# Fitting a nanobody to the surface of excisionase

The site addressed here on excisionase poses a problem of mixed chemistry. Aromatic and aliphatic side chains lie among charged residues and exposed backbone, spread over strands, loops and helices. A binder, in this case a nanobody, has to cover the greasy parts without stripping water from polar groups that it cannot pair with. All the structures and binding outcomes that follow come from computation, and none has been measured.

Target sequence: MPQVKIKEIIYTPTGGTEEPTGGDYEHLMQRWQGLTLPTAKQFVKEMRENAEFEQYVFNPTHKLMFVDYEGFRKFWKWKQLNRYRAKKISLAEIESDKALAKRLGF

Starting nanobody: EVQLLESGGGEVQPGGSLRLSCAASGFTVSRYNMHWYRQAPGKQREWVSTIMAIGIIFYAESVKGRFTISRDNAKNTLYLQMSSLRAEDTAVYYCARKDDEDLKELVWGQGTLVTVKP

Predicted structure:
Amino acid sequence: MPQVKIKEIIYTPTGGTEEPTGGDYEHLMQRWQGLTLPTAKQFVKEMRENAEFEQYVFNPTHKLMFVDYEGFRKFWKWKQLNRYRAKKISLAEIESDKALAKRLGF
Amino acid sequence: EVQLLESGGGEVQPGGSLRLSCAASGFTVSRYNMHWYRQAPGKQREWVSTIMAIGIIFYAESVKGRFTISRDNAKNTLYLQMSSLRAEDTAVYYCARKDDEDLKELVWGQGTLVTVKP
Repeated sequence: MPQVKIKEIIYTPTGGTEEPTGGDYEHLMQRWQGLTLPTAKQFVKEMRENAEFEQYVFNPTHKLMFVDYEGFRKFWKWKQLNRYRAKKISLAEIESDKALAKRLGF
Repeated sequence: EVQLLESGGGEVQPGGSLRLSCAASGFTVSRYNMHWYRQAPGKQREWVSTIMAIGIIFYAESVKGRFTISRDNAKNTLYLQMSSLRAEDTAVYYCARKDDEDLKELVWGQGTLVTVKP
């Protein structure tokens, strides 16, 4: 299990699935080949500091970090979309237009 | 306006049980990571349990197996079912979520006192 060192995690299947939907930094780097530890830490920090993405991260102690994979994927794509924009498009703006969201992979 | 109102505290014998409630208004409980914290007399506030918006649940080591966090989305309410209570569980219990304006901060309720008699 990806959280062997995090003994207090109890996965509650809200959607009826038993498969992990998130993990710690090692799980992120396994899931996204080429992702480095410094980059993963920076992205998770940015997610915690963003009102639209903080819901996908939980880090109550230095030993407990959990991030939702779909939340992380959306964050990374959102960050790429906004990389060169003078005015950033929010996740809410993207998701309010279903056709745009599908085209952009959200 | 975001408000959190804890209730259900009281005095109980060791080994007893209590259920705490946190009635939320101004936001939807299921859309936020929701937390319970506690503060014993003369101590710093400590984390107890969290239910994430996505449904994943975490407990502090000291309460695992004795406390159960849950929520009722229809009532917009967070719960903490406490059992096998011990003297060291005596504290003011608070529910919390992240503040929208300063994501380094939490919004707190007023707290509810739990006293486990020696």

Residues are numbered sequentially along each chain, not by an antibody scheme. Each variant is built on the best design so far, the incumbent, and compared with it.

## The binder face over the aromatic patch

The first variant combines two CDR2 swaps, threonine 50 to methionine and methionine 52 to tyrosine, and is expected to reduce affinity greatly. In the starting design, binder Thr50 rests against target Phe58, while binder Met52 lies across target Tyr56, Val57, Phe58 and Phe66. The variant has no reliable predicted binding mode. Both new side chains are larger, so crowding is plausible, but their effects cannot be separated.

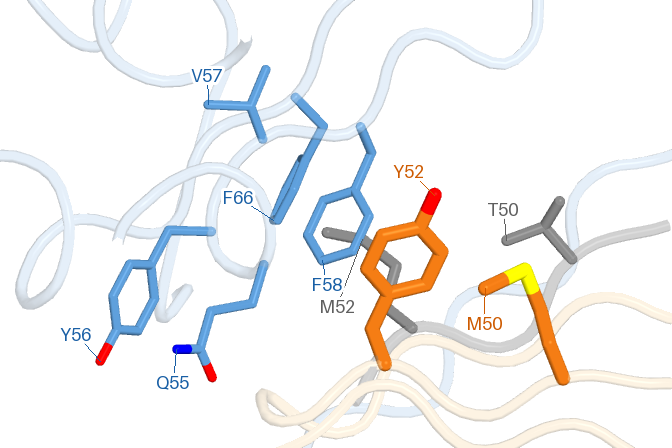
Threonine 50 to methionine and methionine 52 to tyrosine, with old side chains in gray, new ones in orange, and target residues including Tyr56, Phe58 and Phe66 in blue. Throughout, dashed lines are the polar contacts of just the one model drawn; some don't hold up in repeat predictions, and the text doesn't count them.

Histidine 35 to arginine in CDR1, together with isoleucine 57 to phenylalanine in CDR2, is also expected to reduce affinity sharply. Binder His35 normally meets target Phe58, whereas binder Ile57 only grazes target Ile10 and Thr12. After the swaps, the nanobody cannot be placed with confidence. A long, charged arginine may fit poorly beside the target's ring, although the phenylalanine could contribute too.

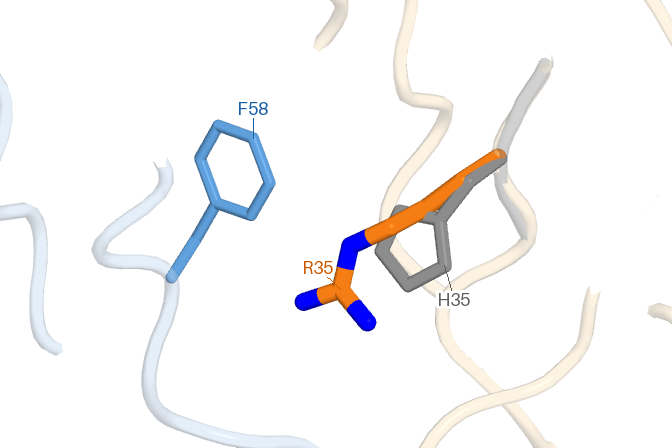
Histidine 35 to arginine beside target Phe58, with the variant laid onto the incumbent's pose.

## The tip of CDR2

Changing isoleucine 54 to valine is expected to enhance affinity, and this variant becomes the incumbent. Binder Ile54 touches target Asp68; Val54 keeps that contact and also meets target Tyr56. Valine retains the branch near the backbone but is one carbon smaller, which may let the loop settle closer to the aromatic ring.

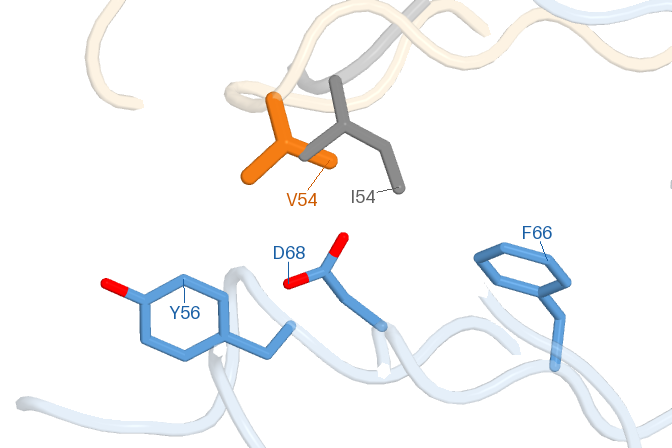
Isoleucine 54 to valine, near target Tyr56, Phe66 and Asp68.

Next come valine 54 to methionine and glycine 55 to threonine, a pair expected to reduce affinity. Binder Met54 still reaches target Tyr56 but loses Asp68, and the faint contact at binder position 55 moves from target Thr14 to Thr12. Elsewhere, binder Lys64 gains a contact with target Glu8. Methionine may fit less snugly, or the turn may need the backbone freedom of glycine. Val54 and Gly55 stay.

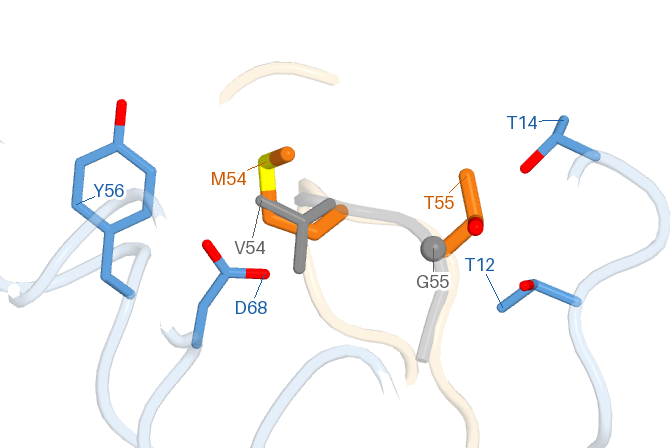
Valine 54 to methionine and glycine 55 to threonine, with target Thr12, Thr14, Tyr56 and Asp68.

## CDR3 and CDR1 along the helices

In CDR3, leucine 103 to histidine is expected to reduce affinity. Binder Leu103 lies along target Glu49, Asn50 and Ala51, where a helix runs into a loop, and histidine keeps only the contact with Glu49. Even polar residues offer carbon surfaces for packing, and leucine probably covers these better than a flat, polar ring does.

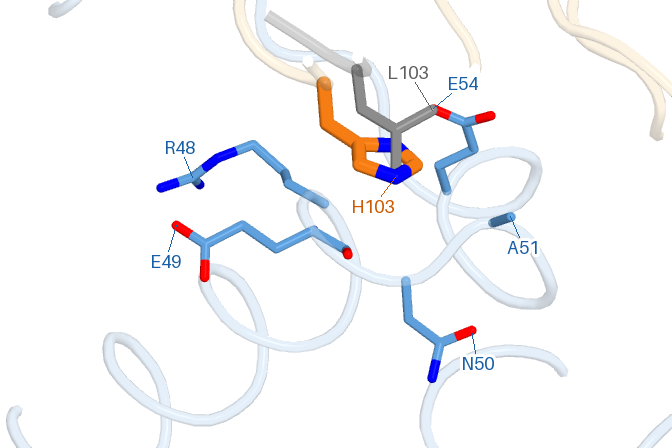
Leucine 103 to histidine, alongside target Glu49, Asn50 and Ala51.

The CDR1 swap of asparagine 33 to alanine is expected to reduce affinity by a wide margin. Binder Asn33 hydrogen-bonds to the backbone of target Gln55 and Val57 and also leans against Gln55. Alanine's methyl group cannot form such bonds, and no dependable complex emerges. The amide probably helps position the binder while satisfying target backbone groups that would otherwise prefer water.

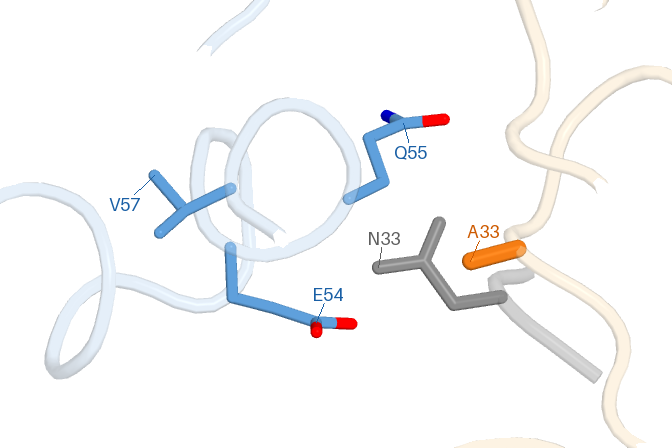
Asparagine 33 to alanine, facing target Glu54, Gln55 and Val57.

## The margins of CDR2 and CDR3

With isoleucine 57 to leucine in CDR2, the expectation is enhanced affinity, so Leu57 joins Val54 in the incumbent. Neither the old nor the new residue holds a persistent contact with the target, but the binder shifts its position. Moving the branch away from the backbone might alter the local conformation; the contacts themselves do not explain the gain.

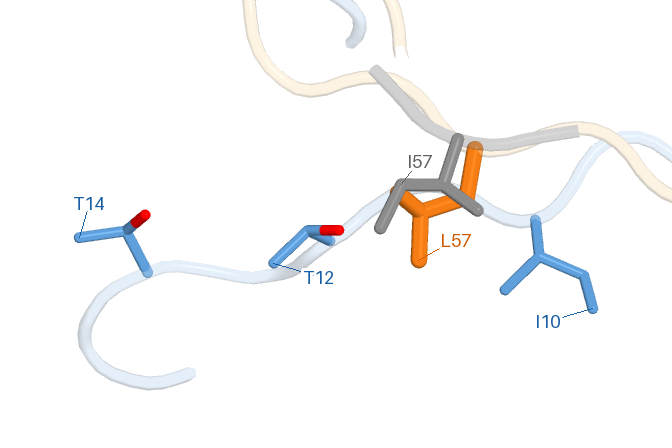
Isoleucine 57 to leucine, with target Ile10, Thr12 and Thr14.

Leucine 106 to phenylalanine, in CDR3, is expected to leave affinity about the same. Neither side chain engages the target steadily, which is consistent with a position that has room for a ring but nothing to gain from it. The incumbent keeps Leu106.

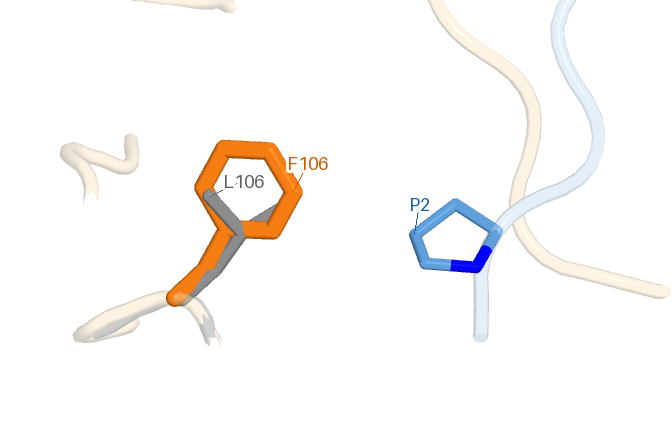
Leucine 106 to phenylalanine, shown with target Pro2.

## In and around the aromatic patch

Back at the CDR2 tip, valine 54 to tyrosine is expected to reduce affinity severely. The compact valine sits against target Tyr56 and Asp68, whereas the tyrosine variant yields no trustworthy bound structure. A phenol ring is probably too bulky for this space.

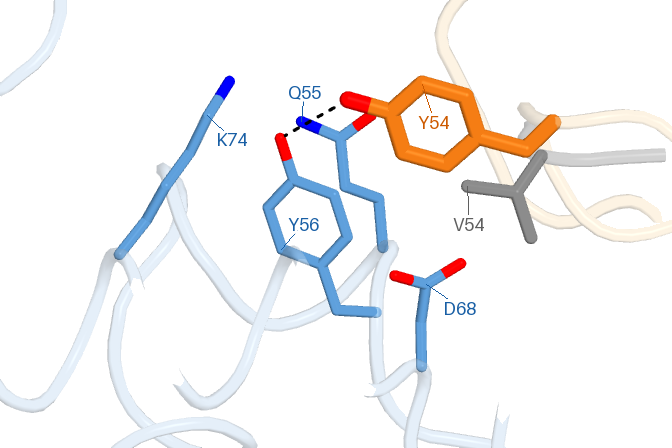
Valine 54 to tyrosine, among target Gln55, Tyr56, Asp68 and Lys74.

Pairing threonine 50 to tryptophan in CDR2 with leucine 103 to arginine in CDR3 is expected to reduce affinity greatly. In the incumbent, binder Thr50 touches target Phe58, and binder Leu103 touches target Glu49 and Asn50. The variant finds no convincing placement. Tryptophan could crowd the patch, and arginine could sacrifice packing despite the nearby acid, so neither can be singled out.

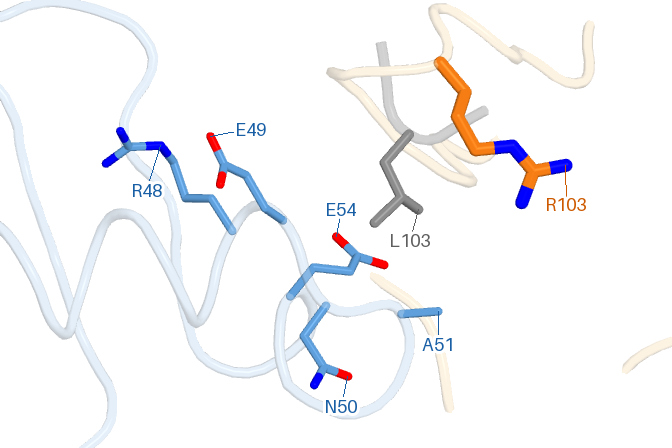
Leucine 103 to arginine near target Glu49, Asn50 and Ala51, with the variant laid onto the incumbent's pose.

Valine 54 to isoleucine restores the starting residue, now alongside Leu57, and is expected to reduce affinity steeply. Binder Ile54 meets target Tyr56 and Asp68 just as valine does, but the nanobody moves and its Lys64 picks up target Ile10. These contacts do not account for so large a loss. Perhaps the extra carbon forces a poorer seating overall.

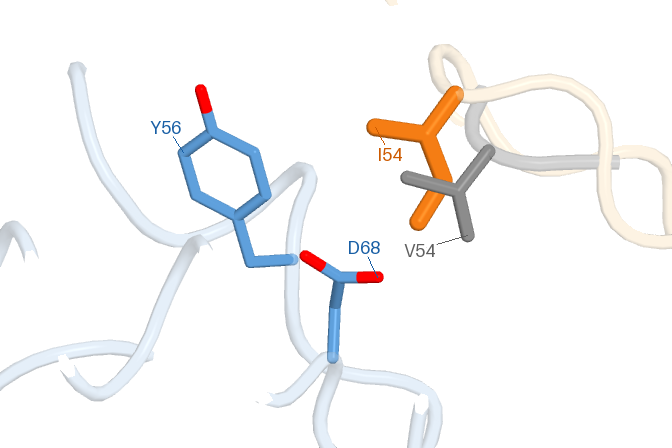
Valine 54 to isoleucine, next to target Tyr56 and Asp68.

Swapping the binder's phenylalanine 58 to valine, further along CDR2, is expected to reduce affinity drastically. The binder's ring packs against target Phe58, which happens to share its number, and target Phe66. With valine, the bound arrangement becomes uncertain. A short side chain presumably cannot span the target's rings.

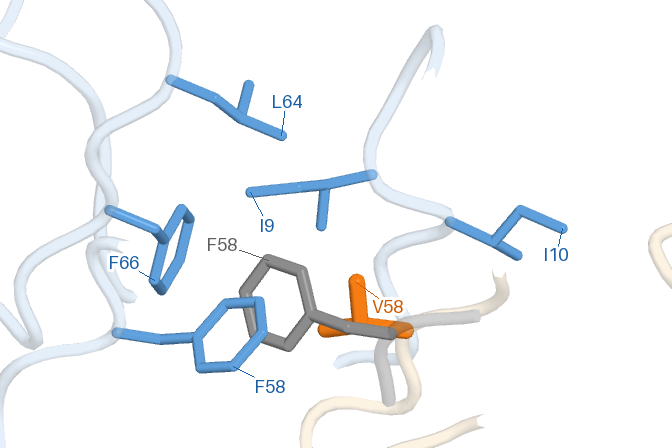
Binder phenylalanine 58 to valine, opposite target Ile9, Phe58 and Phe66.

For valine 54 to alanine, a large reduction in affinity is expected. Packing against target Tyr56 and Asp68 disappears, and the backbone of binder Ala54 instead hydrogen-bonds to target Thr14. Binder Asn33 gains a bond to the backbone of target Gln55, and binder Lys64 meets target Ile10, yet these additions apparently do not repay the loss. Position 54 seems sensitive to too little volume as well as too much.

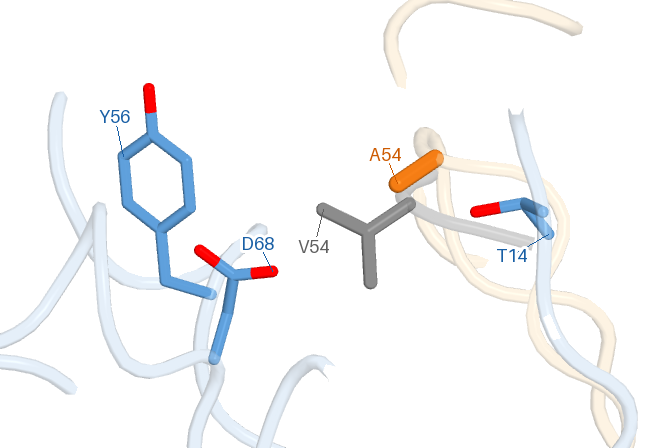
Valine 54 to alanine, with target Thr14, Tyr56 and Asp68.

Phenylalanine 58 to leucine in CDR2, combined with aspartate 100 to serine in CDR3, is expected to enhance affinity, and both swaps pass into the incumbent. Binder Leu58 retains target Phe58 and Phe66 and adds Ile9 and Tyr11 on the target's strand. Binder position 100 has no lasting contact before or after.

The nanobody also reseats. Its framework Trp47 reaches target Ile9, its Asn33 bonds to the backbone of target Gln55, and its Tyr59 pairs backbone to backbone with target Ile10. Leucine may allow a closer approach to the strand, but removing the charge at position 100 could matter as well, so the credit belongs to the pair.

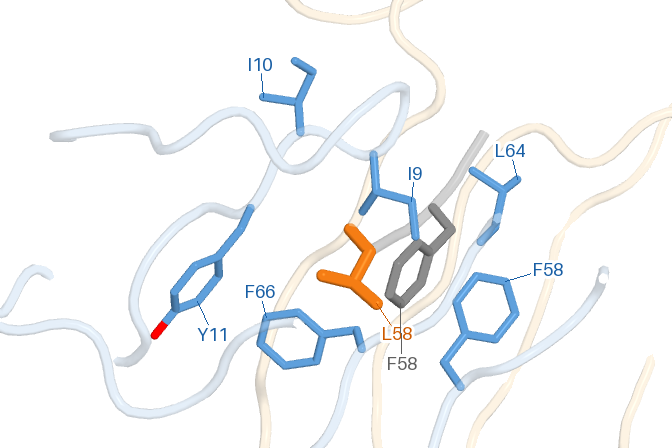
Binder phenylalanine 58 to leucine, among target Ile9, Tyr11, Phe58 and Phe66.

Taking the binder's leucine 58 to valine is expected to reduce affinity greatly. Valine holds on to target Phe58 but loses Ile9, Tyr11 and Phe66. Since valine fares poorly in place of either phenylalanine or leucine, this position appears to need reach as well as hydrophobicity.

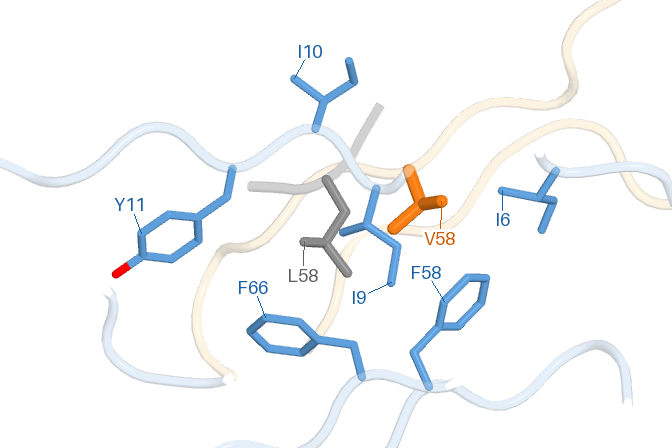
Binder leucine 58 to valine, with target Ile9, Tyr11, Phe58 and Phe66.

Methionine 52 to tyrosine, this time alone, is expected to reduce affinity sharply. Binder Met52 fits against target Tyr56, Val57 and Phe66, and with tyrosine no credible complex is predicted. A flexible thioether can probably follow contours that a rigid ring cannot. This swap may have been enough to undermine the first variant, which leaves the effect of methionine at position 50 unknown.

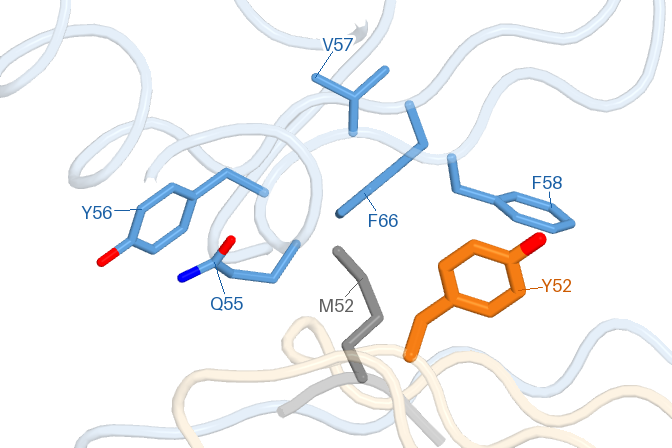
Methionine 52 to tyrosine, facing target Tyr56, Val57, Phe58 and Phe66.

## The edge of the target strand

In CDR2, leucine 57 to tryptophan is expected to reduce affinity. Binder Leu57 now forms a main-chain hydrogen bond with the backbone of target Thr12; tryptophan preserves it and adds packing against target Thr14. However, binder Glu61 loses its salt bridge to target Lys5, and binder Lys98 loses contact with target Glu54. The local gain seems to be outweighed by these distant losses, and Leu57 stays.

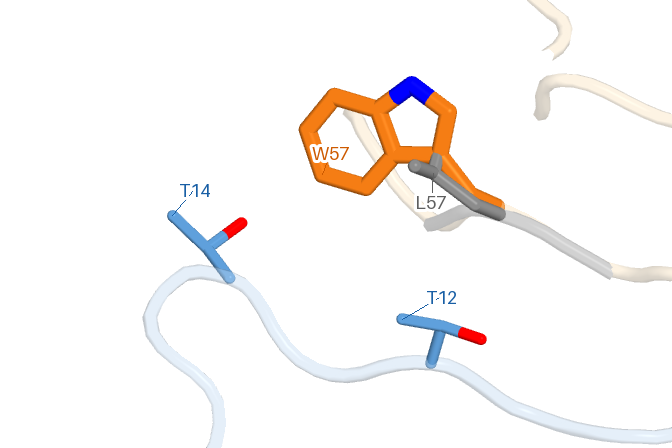
Leucine 57 to tryptophan, beside target Thr12 and Thr14.

## The whole interface

The best design carries isoleucine 54 to valine, isoleucine 57 to leucine, phenylalanine 58 to leucine and aspartate 100 to serine. Together these swaps are expected to enhance affinity greatly over the start, and the interface is predicted with confidence.

Final nanobody: EVQLLESGGGEVQPGGSLRLSCAASGFTVSRYNMHWYRQAPGKQREWVSTIMAVGILLYAESVKGRFTISRDNAKNTLYLQMSSLRAEDTAVYYCARKDSEDLKELVWGQGTLVTVKP

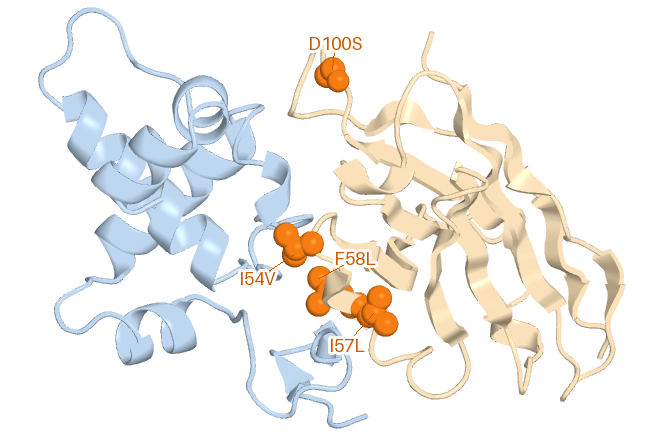
The final complex, with the target in pale blue, the binder in pale orange and the side chains that differ from the start as orange spheres.

The predictions favor a binder that covers the target's aromatic patch with closely sized, nonaromatic side chains from CDR2. That means flexible methionine at 52, valine at 54 rather than anything larger or smaller that was tried, and a side chain with leucine's reach at 58. Binder His35, Trp47 and Thr50 surround target Phe58, while binder Ile56 covers target Tyr11, Phe66 and Asp68, though none of these was varied alone.

Around that core, the favored design satisfies exposed target backbone. Binder Asn33 bonds to target Glu54, Gln55 and Val57, and the main chain of binder Leu57, Tyr59 and Glu61 pairs with target Thr12, Ile10 and Glu8, respectively. At the edges, binder Glu61 supplies a negative charge for target Lys5, and binder Leu103 offers a nonpolar surface to target Glu49 through Ala51.

The predictions disfavor tyrosine at binder positions 52 or 54, valine at 58, tryptophan at 57, histidine at 103 and loss of the amide at 33. On this surface, they reward an added contact only when the rest of the nanobody remains well seated.